Q: The target is a DUF1652 domain-containing protein from an unclassified Pseudomonas: MFSLSYIRRTLEKSFAPLACECTVGADARLTVRIFDRDTGRVDLVVTGITIEKLRSAEAVAKMVDELRYEIDGNTLRAAQVAE

The starting antibody Fv, numbered sequentially along each chain, is: VH: EVQLVESGGDLVKPGGSLKLSCAASRFTFSEYSMSWVRQTPDKRLEWVATILALFGTTYYPDSVKGRFTISRDNAKNTLYLQMSSLRSEDTAMYYCAREDGQNLMYWGQGTSVTVSS VL: DVVMTQTPLSLPVSLGDQASISCRSSQSLVNSQGNNLLHWYLQKPGQSPKVLMYKASNRYSGVSDRFSGSGSGTDFTLKISRVEAEDLGVYFCSQNLGGSHTFGAGTKLELK

Co-folded model of the target and the binder:
Amino acid sequence: MFSLSYIRRTLEKSFAPLACECTVGADARLTVRIFDRDTGRVDLVVTGITIEKLRSAEAVAKMVDELRYEIDGNTLRAAQVAE
Amino acid sequence: EVQLVESGGDLVKPGGSLKLSCAASRFTFSEYSMSWVRQTPDKRLEWVATILALFGTTYYPDSVKGRFTISRDNAKNTLYLQMSSLRSEDTAMYYCAREDGQNLMYWGQGTSVTVSS
Amino acid sequence: DVVMTQTPLSLPVSLGDQASISCRSSQSLVNSQGNNLLHWYLQKPGQSPKVLMYKASNRYSGVSDRFSGSGSGTDFTLKISRVEAEDLGVYFCSQNLGGSHTFGAGTKLELK
């Protein structure tokens, strides 16, 4: 069946070389943390993801797309501030 | 095949309000991020709003931020755009579009909004 | 904001000609996955825009192999190897890095 291990592997592959941590709380909600392994800089934290909606490879791929929207947006905004 | 039908376009005065709808069919609406894009009379395309499917995050350009609100009703397979404080430069054909991955794969036929004194 | 500059704005051709359209962005369009988030749309007369190319060089399903896209970072090109009547219309490049979209001004491909 669809598993947290699959979600973790997919995130790790999709966001390499960034590190990804997935944890499931007592409320059956997923927290995804994406960070730079070398510096510890946290690039994104998303909480409260309903794991029941992640029951197919397609659903996980769509979650990856939304996480990428957020990370790319954060990167773009940080670059604009640094100018 | 994906079908998107926009409605609610009208002639309104500056400062007015208008709510656009987009009826979605032939796909699982709740699984897709959706956007509004407008085409001004000079034929330029301007993105005006996006709503993410899973997270529900909304994005707007500075030109409409604070005046436009994108929303969706997944039970009705309908996307909305609430527009307020309308200006003459908001005059355009408004398209609803479905995101596939990170691009606007499917577009409706549009609904026309005219903001004029 | 990311500015997209498209040239030429008008491209008169004869059927059978090669055509080339340029798109330049004010910032790199490479995302965190290493993809160029640059897309091409064609709007035929009386129709809404339709995706033609995505991620710079990938043709959408059903698009003729006469279309090719190239470029990386800030400079991108769409080429049509042999223009046919069904290719006429307005071509837009766009970017969607970071969840926002901006479009080039369009290139009208039209008969001489």

A: The structures and binding effects that follow, however plausible, are predictions rather than measurements.

Q: In the first round, is the variant with heavy F55→Y and light G99→L a stronger or weaker binder than the start?

A: Weaker, by prediction, so the start remains the reference, the design to beat. Heavy F55, in CDR-H2, lies against the target's V46, I49, M63, E66 and L67, while light G99, in CDR-L3, grazes target Y69. A hydroxyl may suit that largely hydrophobic patch poorly, but the variant cannot be placed reliably, and either mutation could be responsible.

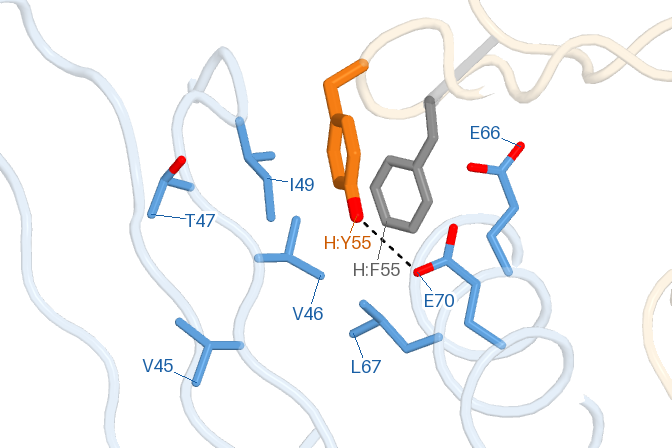
Heavy F55→Y is shown near target V46, I49 and L67, with the old side chain gray, the new one orange and target residues blue. Each close-up shows one of several predicted models, with close polar atoms joined by dashes; a bond that most other predictions lack is treated as absent in the text.

Q: What's the binding verdict on heavy E31→L with light G99→F?

A: Favorable: predicted binding is stronger, and this becomes the reference. In CDR-H1, heavy 31 trades a salt bridge with target K62 for packing against E58 and A59. Light F99 reaches target Y69, E70 and G73, with a backbone hydrogen bond to Y69. Added nonpolar contact may outweigh the lost charge pair, though hydrogen bonds also rearrange elsewhere and neither mutation is isolated.

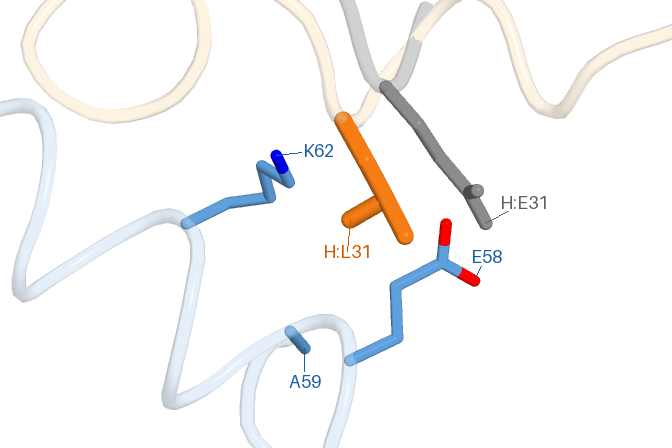
Heavy E31→L is shown with target E58, A59 and K62.

Q: Does heavy L31→V with heavy Y32→K damage the interface?

A: Yes, binding is expected to suffer. Valine keeps leucine's partners, but lysine loses heavy Y32's hydrogen bond to target E58 and its packing against K62. That points to the lost tyrosine, although heavy Q102 also loses its hydrogen bond to target D72.

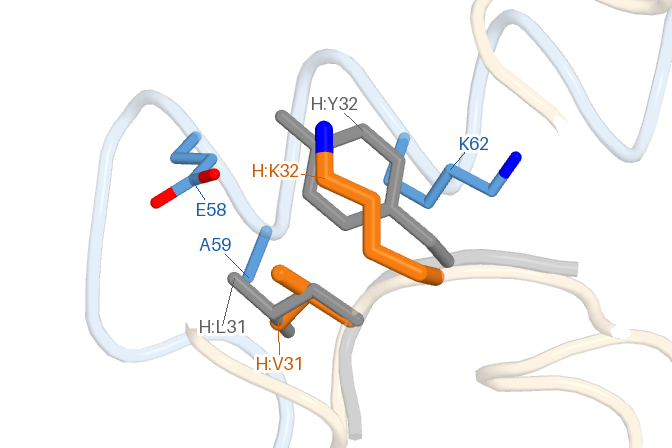
Heavy L31→V and Y32→K appear beside target E58, A59 and K62.

Q: Is the variant with heavy L52→I and T57→M, both in CDR-H2, stronger or weaker than the reference?

A: Weaker, as modelled. Methionine rests against target E70, which threonine only brushed, but heavy 52 shifts from target Y69 and E70 to E66, and heavy S33 loses its hydrogen bond to target E66. Isoleucine branches closer to the backbone and may fit less comfortably.

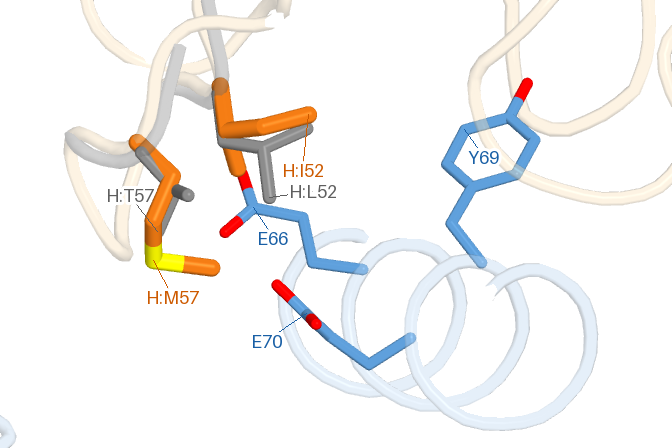
Heavy L52→I and T57→M are drawn with target E66, Y69 and E70.

Q: What's the verdict on heavy F55→Y paired with light G98→D?

A: Unfavorable: predicted binding is far weaker, and no dependable bound structure emerges. In the reference, heavy F55 occupies the hydrophobic patch and light G98 skims target Y69, D72 and G73. Burying a hydroxyl and bringing an acid near target D72 could both be costly. Both designs with heavy Y55 fall behind, though neither tests it alone.

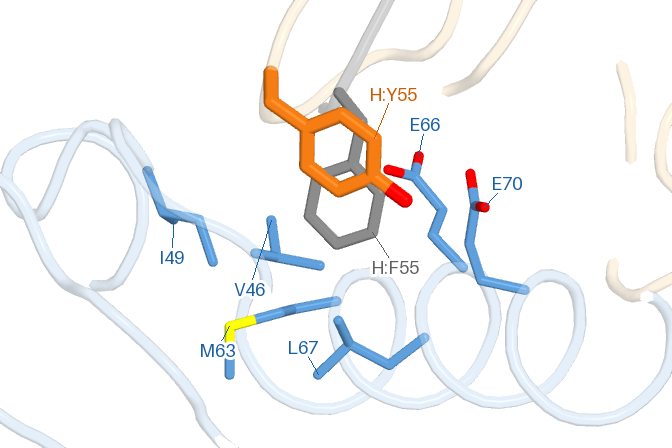
Heavy F55→Y is shown among target V46, I49, M63 and L67.

Q: Would heavy Y32→W with light S32→D harm the interface?

A: Yes, computed binding drops. Tryptophan still lies against target K62 but loses the hydrogen bond to E58. In CDR-L1, light S32 only grazed target I71 and D72. Aspartate forms a salt bridge with target R68, but also sits near the negative D72, which may offset the gain.

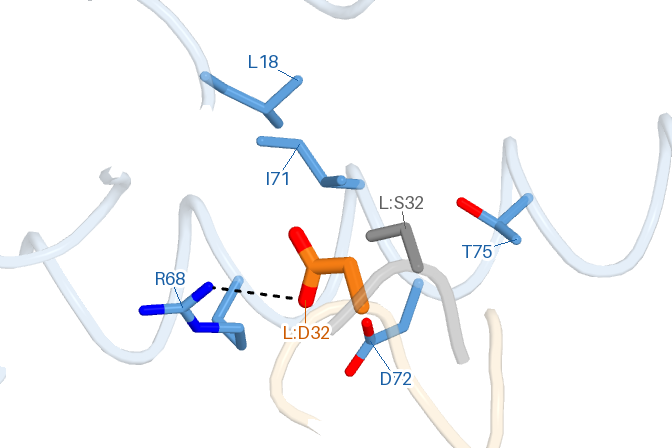
Light S32→D appears with target R68, I71 and D72.

Q: Do heavy L52→Y and T57→S make a stronger or weaker binder?

A: A weaker one, in the prediction. Tyrosine adds target E66 to leucine's contacts, and serine, like threonine, hardly reaches target E70. Elsewhere heavy D100 gains a salt bridge with target K62, but light N31 loses its hold on target D72 and heavy F55 leaves target E70. The larger ring may shift how the antibody sits.

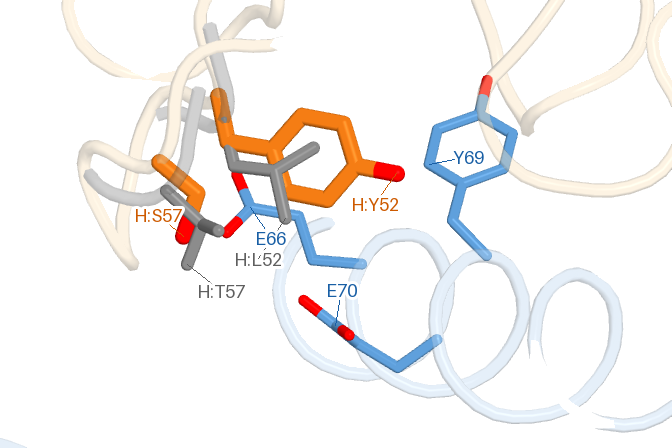
Heavy L52→Y and T57→S are shown beside target E66, Y69 and E70.

Q: How does binding fare with heavy Q102→F and light G98→Q?

A: Unfavorably: it is predicted to weaken. Heavy Q102, in CDR-H3, hydrogen-bonds to target D72, whereas phenylalanine finds no lasting partner. Light Q98 reaches target L76 and light Q27 bonds to target Q80, but light L97 leaves target D72. The new contacts apparently fail to repay the losses at that aspartate.

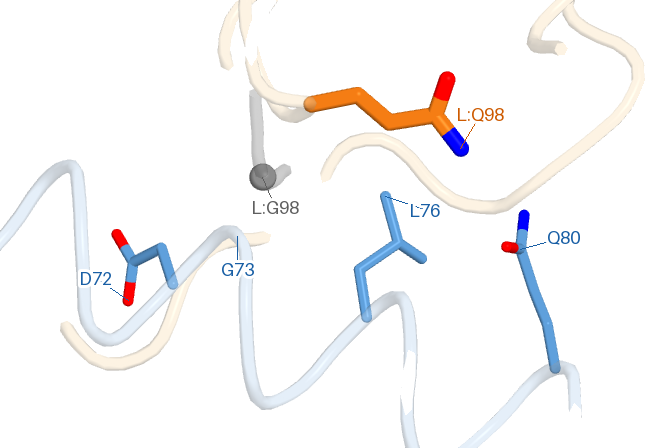
Light G98→Q is drawn with target D72, G73, L76 and Q80.

Q: Is the interface damaged by heavy T57→Y with light Q33→N?

A: No, binding is expected to benefit, and both mutations join the reference. Tyrosine settles against target E70, plausibly thanks to its longer reach. The shorter light N33 still lies against target R68 but gives up the hydrogen bond to it, while light S32 gains one. Heavy L54 also picks up target K62. Either mutation could account for the improvement.

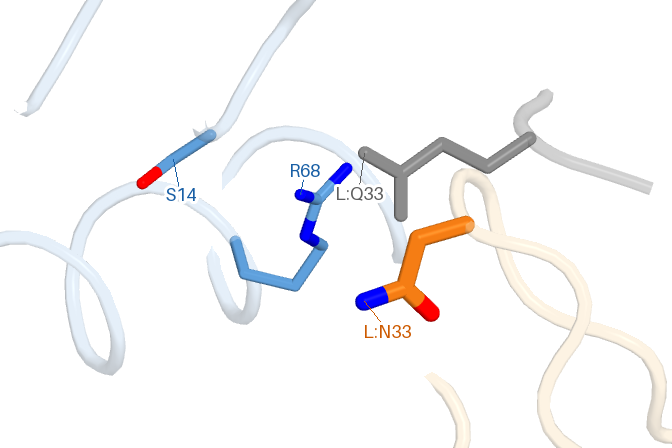
Light Q33→N appears near target S14 and R68.

Q: Is the variant with heavy Y59→H and light S32→E stronger or weaker than this reference?

A: Weaker, as computed. In CDR-H2, histidine keeps the hydrogen bond to target E70 but loses the packing against Y69. Glutamate forfeits light S32's hydrogen bonds to target R68 and D72 and lands near target D43. As with aspartate here, like charges meet, which may contribute.

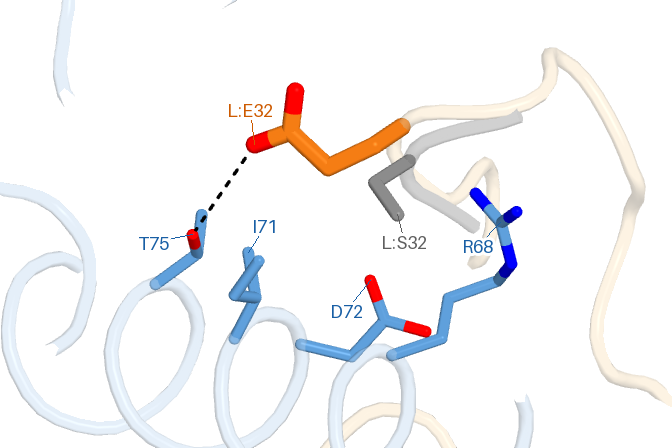
Light S32→E is shown with target R68, I71 and D72.

Q: What's the binding verdict on heavy L52→N with light S32→F?

A: Indifferent: no real change is predicted, so the reference stays. Asparagine keeps contact with target E66 but loses Y69. Light F32 replaces serine's hydrogen bonds with packing against target F15, R68 and I71. Nonpolar contact may substitute for polar bonds here, or the two mutations may cancel out.

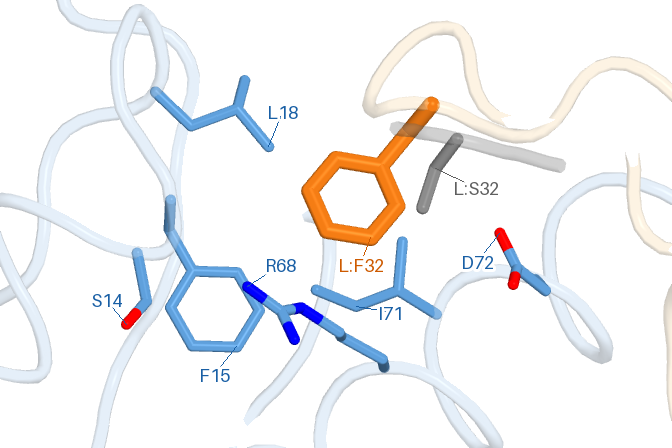
Light S32→F is drawn among target F15, R68, I71 and D72.

Q: Does light H101→L, on its own, hurt the interface?

A: No, modelled binding improves, and this becomes the reference. The gain belongs to this one CDR-L3 mutation, but the contacts don't explain it: histidine only grazes target Y69, and leucine has no consistent target contact.

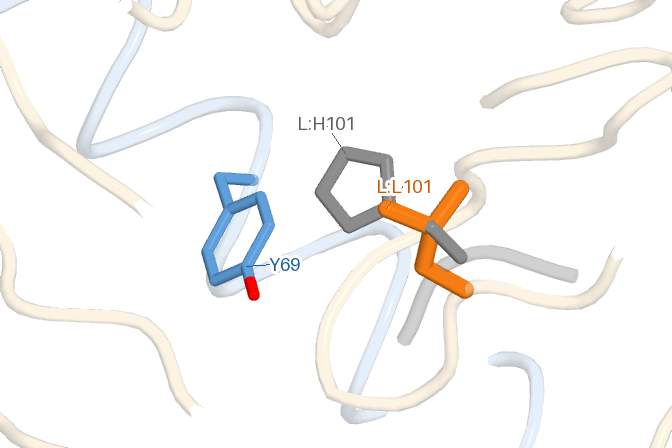
Light H101→L is shown with target Y69.

Q: With heavy L52→G and light F99→G, is binding stronger or weaker?

A: Neither: it is predicted to be about on par, and the reference is kept. Heavy 52 loses its packing against target E66, Y69 and E70. Light 99 loses its packing against target Y69, E70, G73 and R77, but retains the backbone hydrogen bond to Y69. The contacts don't explain why so much is lost so cheaply, but neither side chain seems essential.

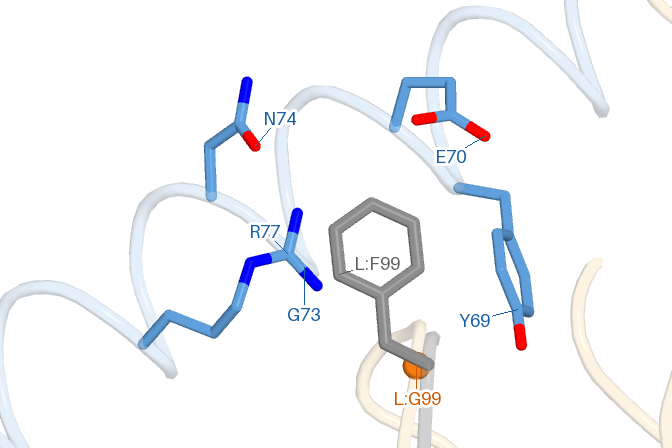
Light F99→G appears beside target Y69, E70, G73 and R77.

Q: What's the verdict on heavy E99→L with light L97→I?

A: Favorable: computed binding is stronger, and both are carried forward. In CDR-H3, heavy E99 has no stable target partner in the reference, whereas leucine meets target Y69. Light 97 loses a backbone hydrogen bond with target G73 and only brushes D72 and L76, and heavy D100 loses its salt bridge with target K62. Replacing a charge with a hydrophobic group beside an aromatic ring plausibly helps, though the mutations aren't separated.

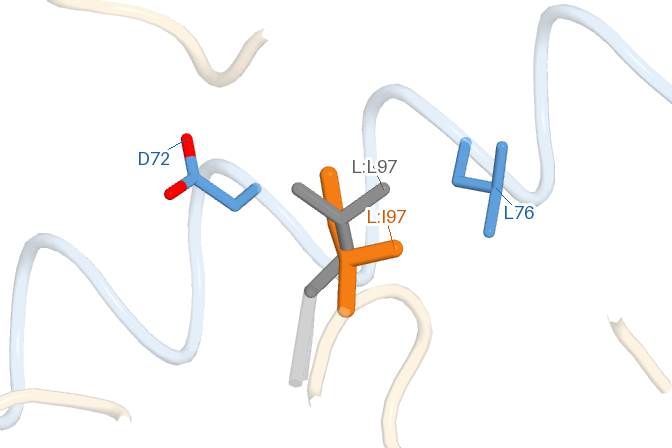
Light L97→I is drawn with target D72 and L76.

Q: Would reverting light N33→Q and light F99→G damage the interface?

A: No, binding is expected to hold, and the reference is unchanged. Glutamine regains its hydrogen bond to target R68, while light S32 loses its bonds to target D72. Glycine gives up the ring's broad packing, but backbone hydrogen bonds form from light G99 to target Y69 and from light G98 to target R77, perhaps compensating.

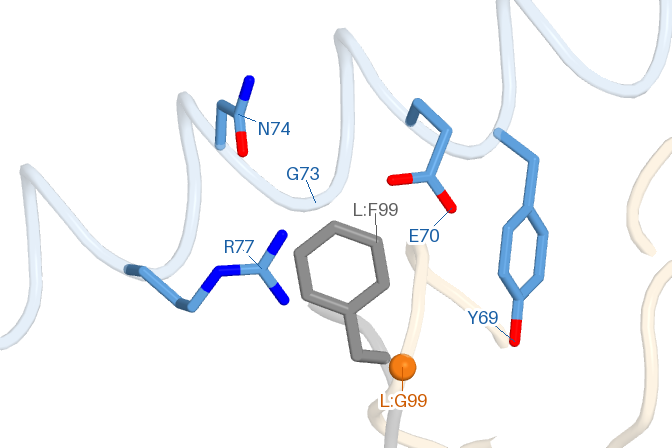
Light F99→G is shown near target Y69, E70, G73, N74 and R77.

Q: Which design comes out best overall?

A: The one with heavy E31→L, T57→Y and E99→L and light Q33→N, L97→I, G99→F and H101→L, predicted to bind far better than the start: VH: EVQLVESGGDLVKPGGSLKLSCAASRFTFSLYSMSWVRQTPDKRLEWVATILALFGYTYYPDSVKGRFTISRDNAKNTLYLQMSSLRSEDTAMYYCARLDGQNLMYWGQGTSVTVSS VL: DVVMTQTPLSLPVSLGDQASISCRSSQSLVNSNGNNLLHWYLQKPGQSPKVLMYKASNRYSGVSDRFSGSGSGTDFTLKISRVEAEDLGVYFCSQNIGFSLTFGAGTKLELK

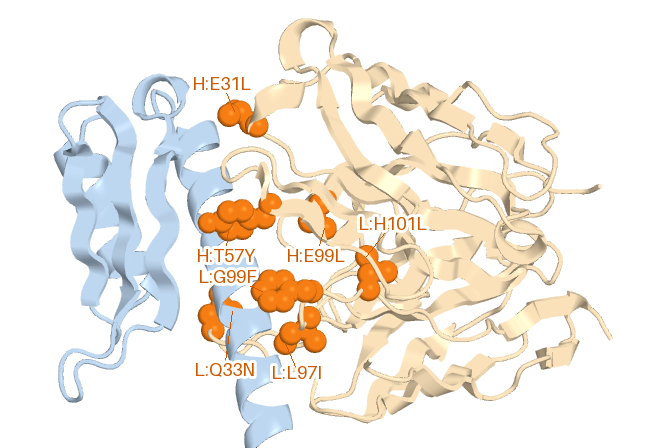
The final complex shows the target in pale blue and the binder in pale orange, with side chains that differ from the start as orange spheres.

Q: What does this target want from a binder?

A: The predictions favor nonpolar and aromatic side chains along its helical face, supported by neutral hydrogen-bonding groups. Heavy F55 covers the hydrophobic patch around target V46, I49, M63 and L67, with heavy L54 alongside and the loop's backbone bonded to target E66. Heavy Y57, Y59 and L99 gather around target Y69 and E70, while heavy L31 and Y32 meet target E58. Heavy Q102 and light N31 and S32 supply hydrogen bonds to target D72.

Leucine is favored at light 101 for unclear reasons. Heavy 52 and light 99 tolerate glycine together, so extensive contact need not mean importance. The predictions argue against tyrosine at heavy 55, acids at light 32 or 98, isoleucine or tyrosine at heavy 52, and the replacements tried for heavy Y32, Y59 and Q102, though each of these warnings rests on paired mutations.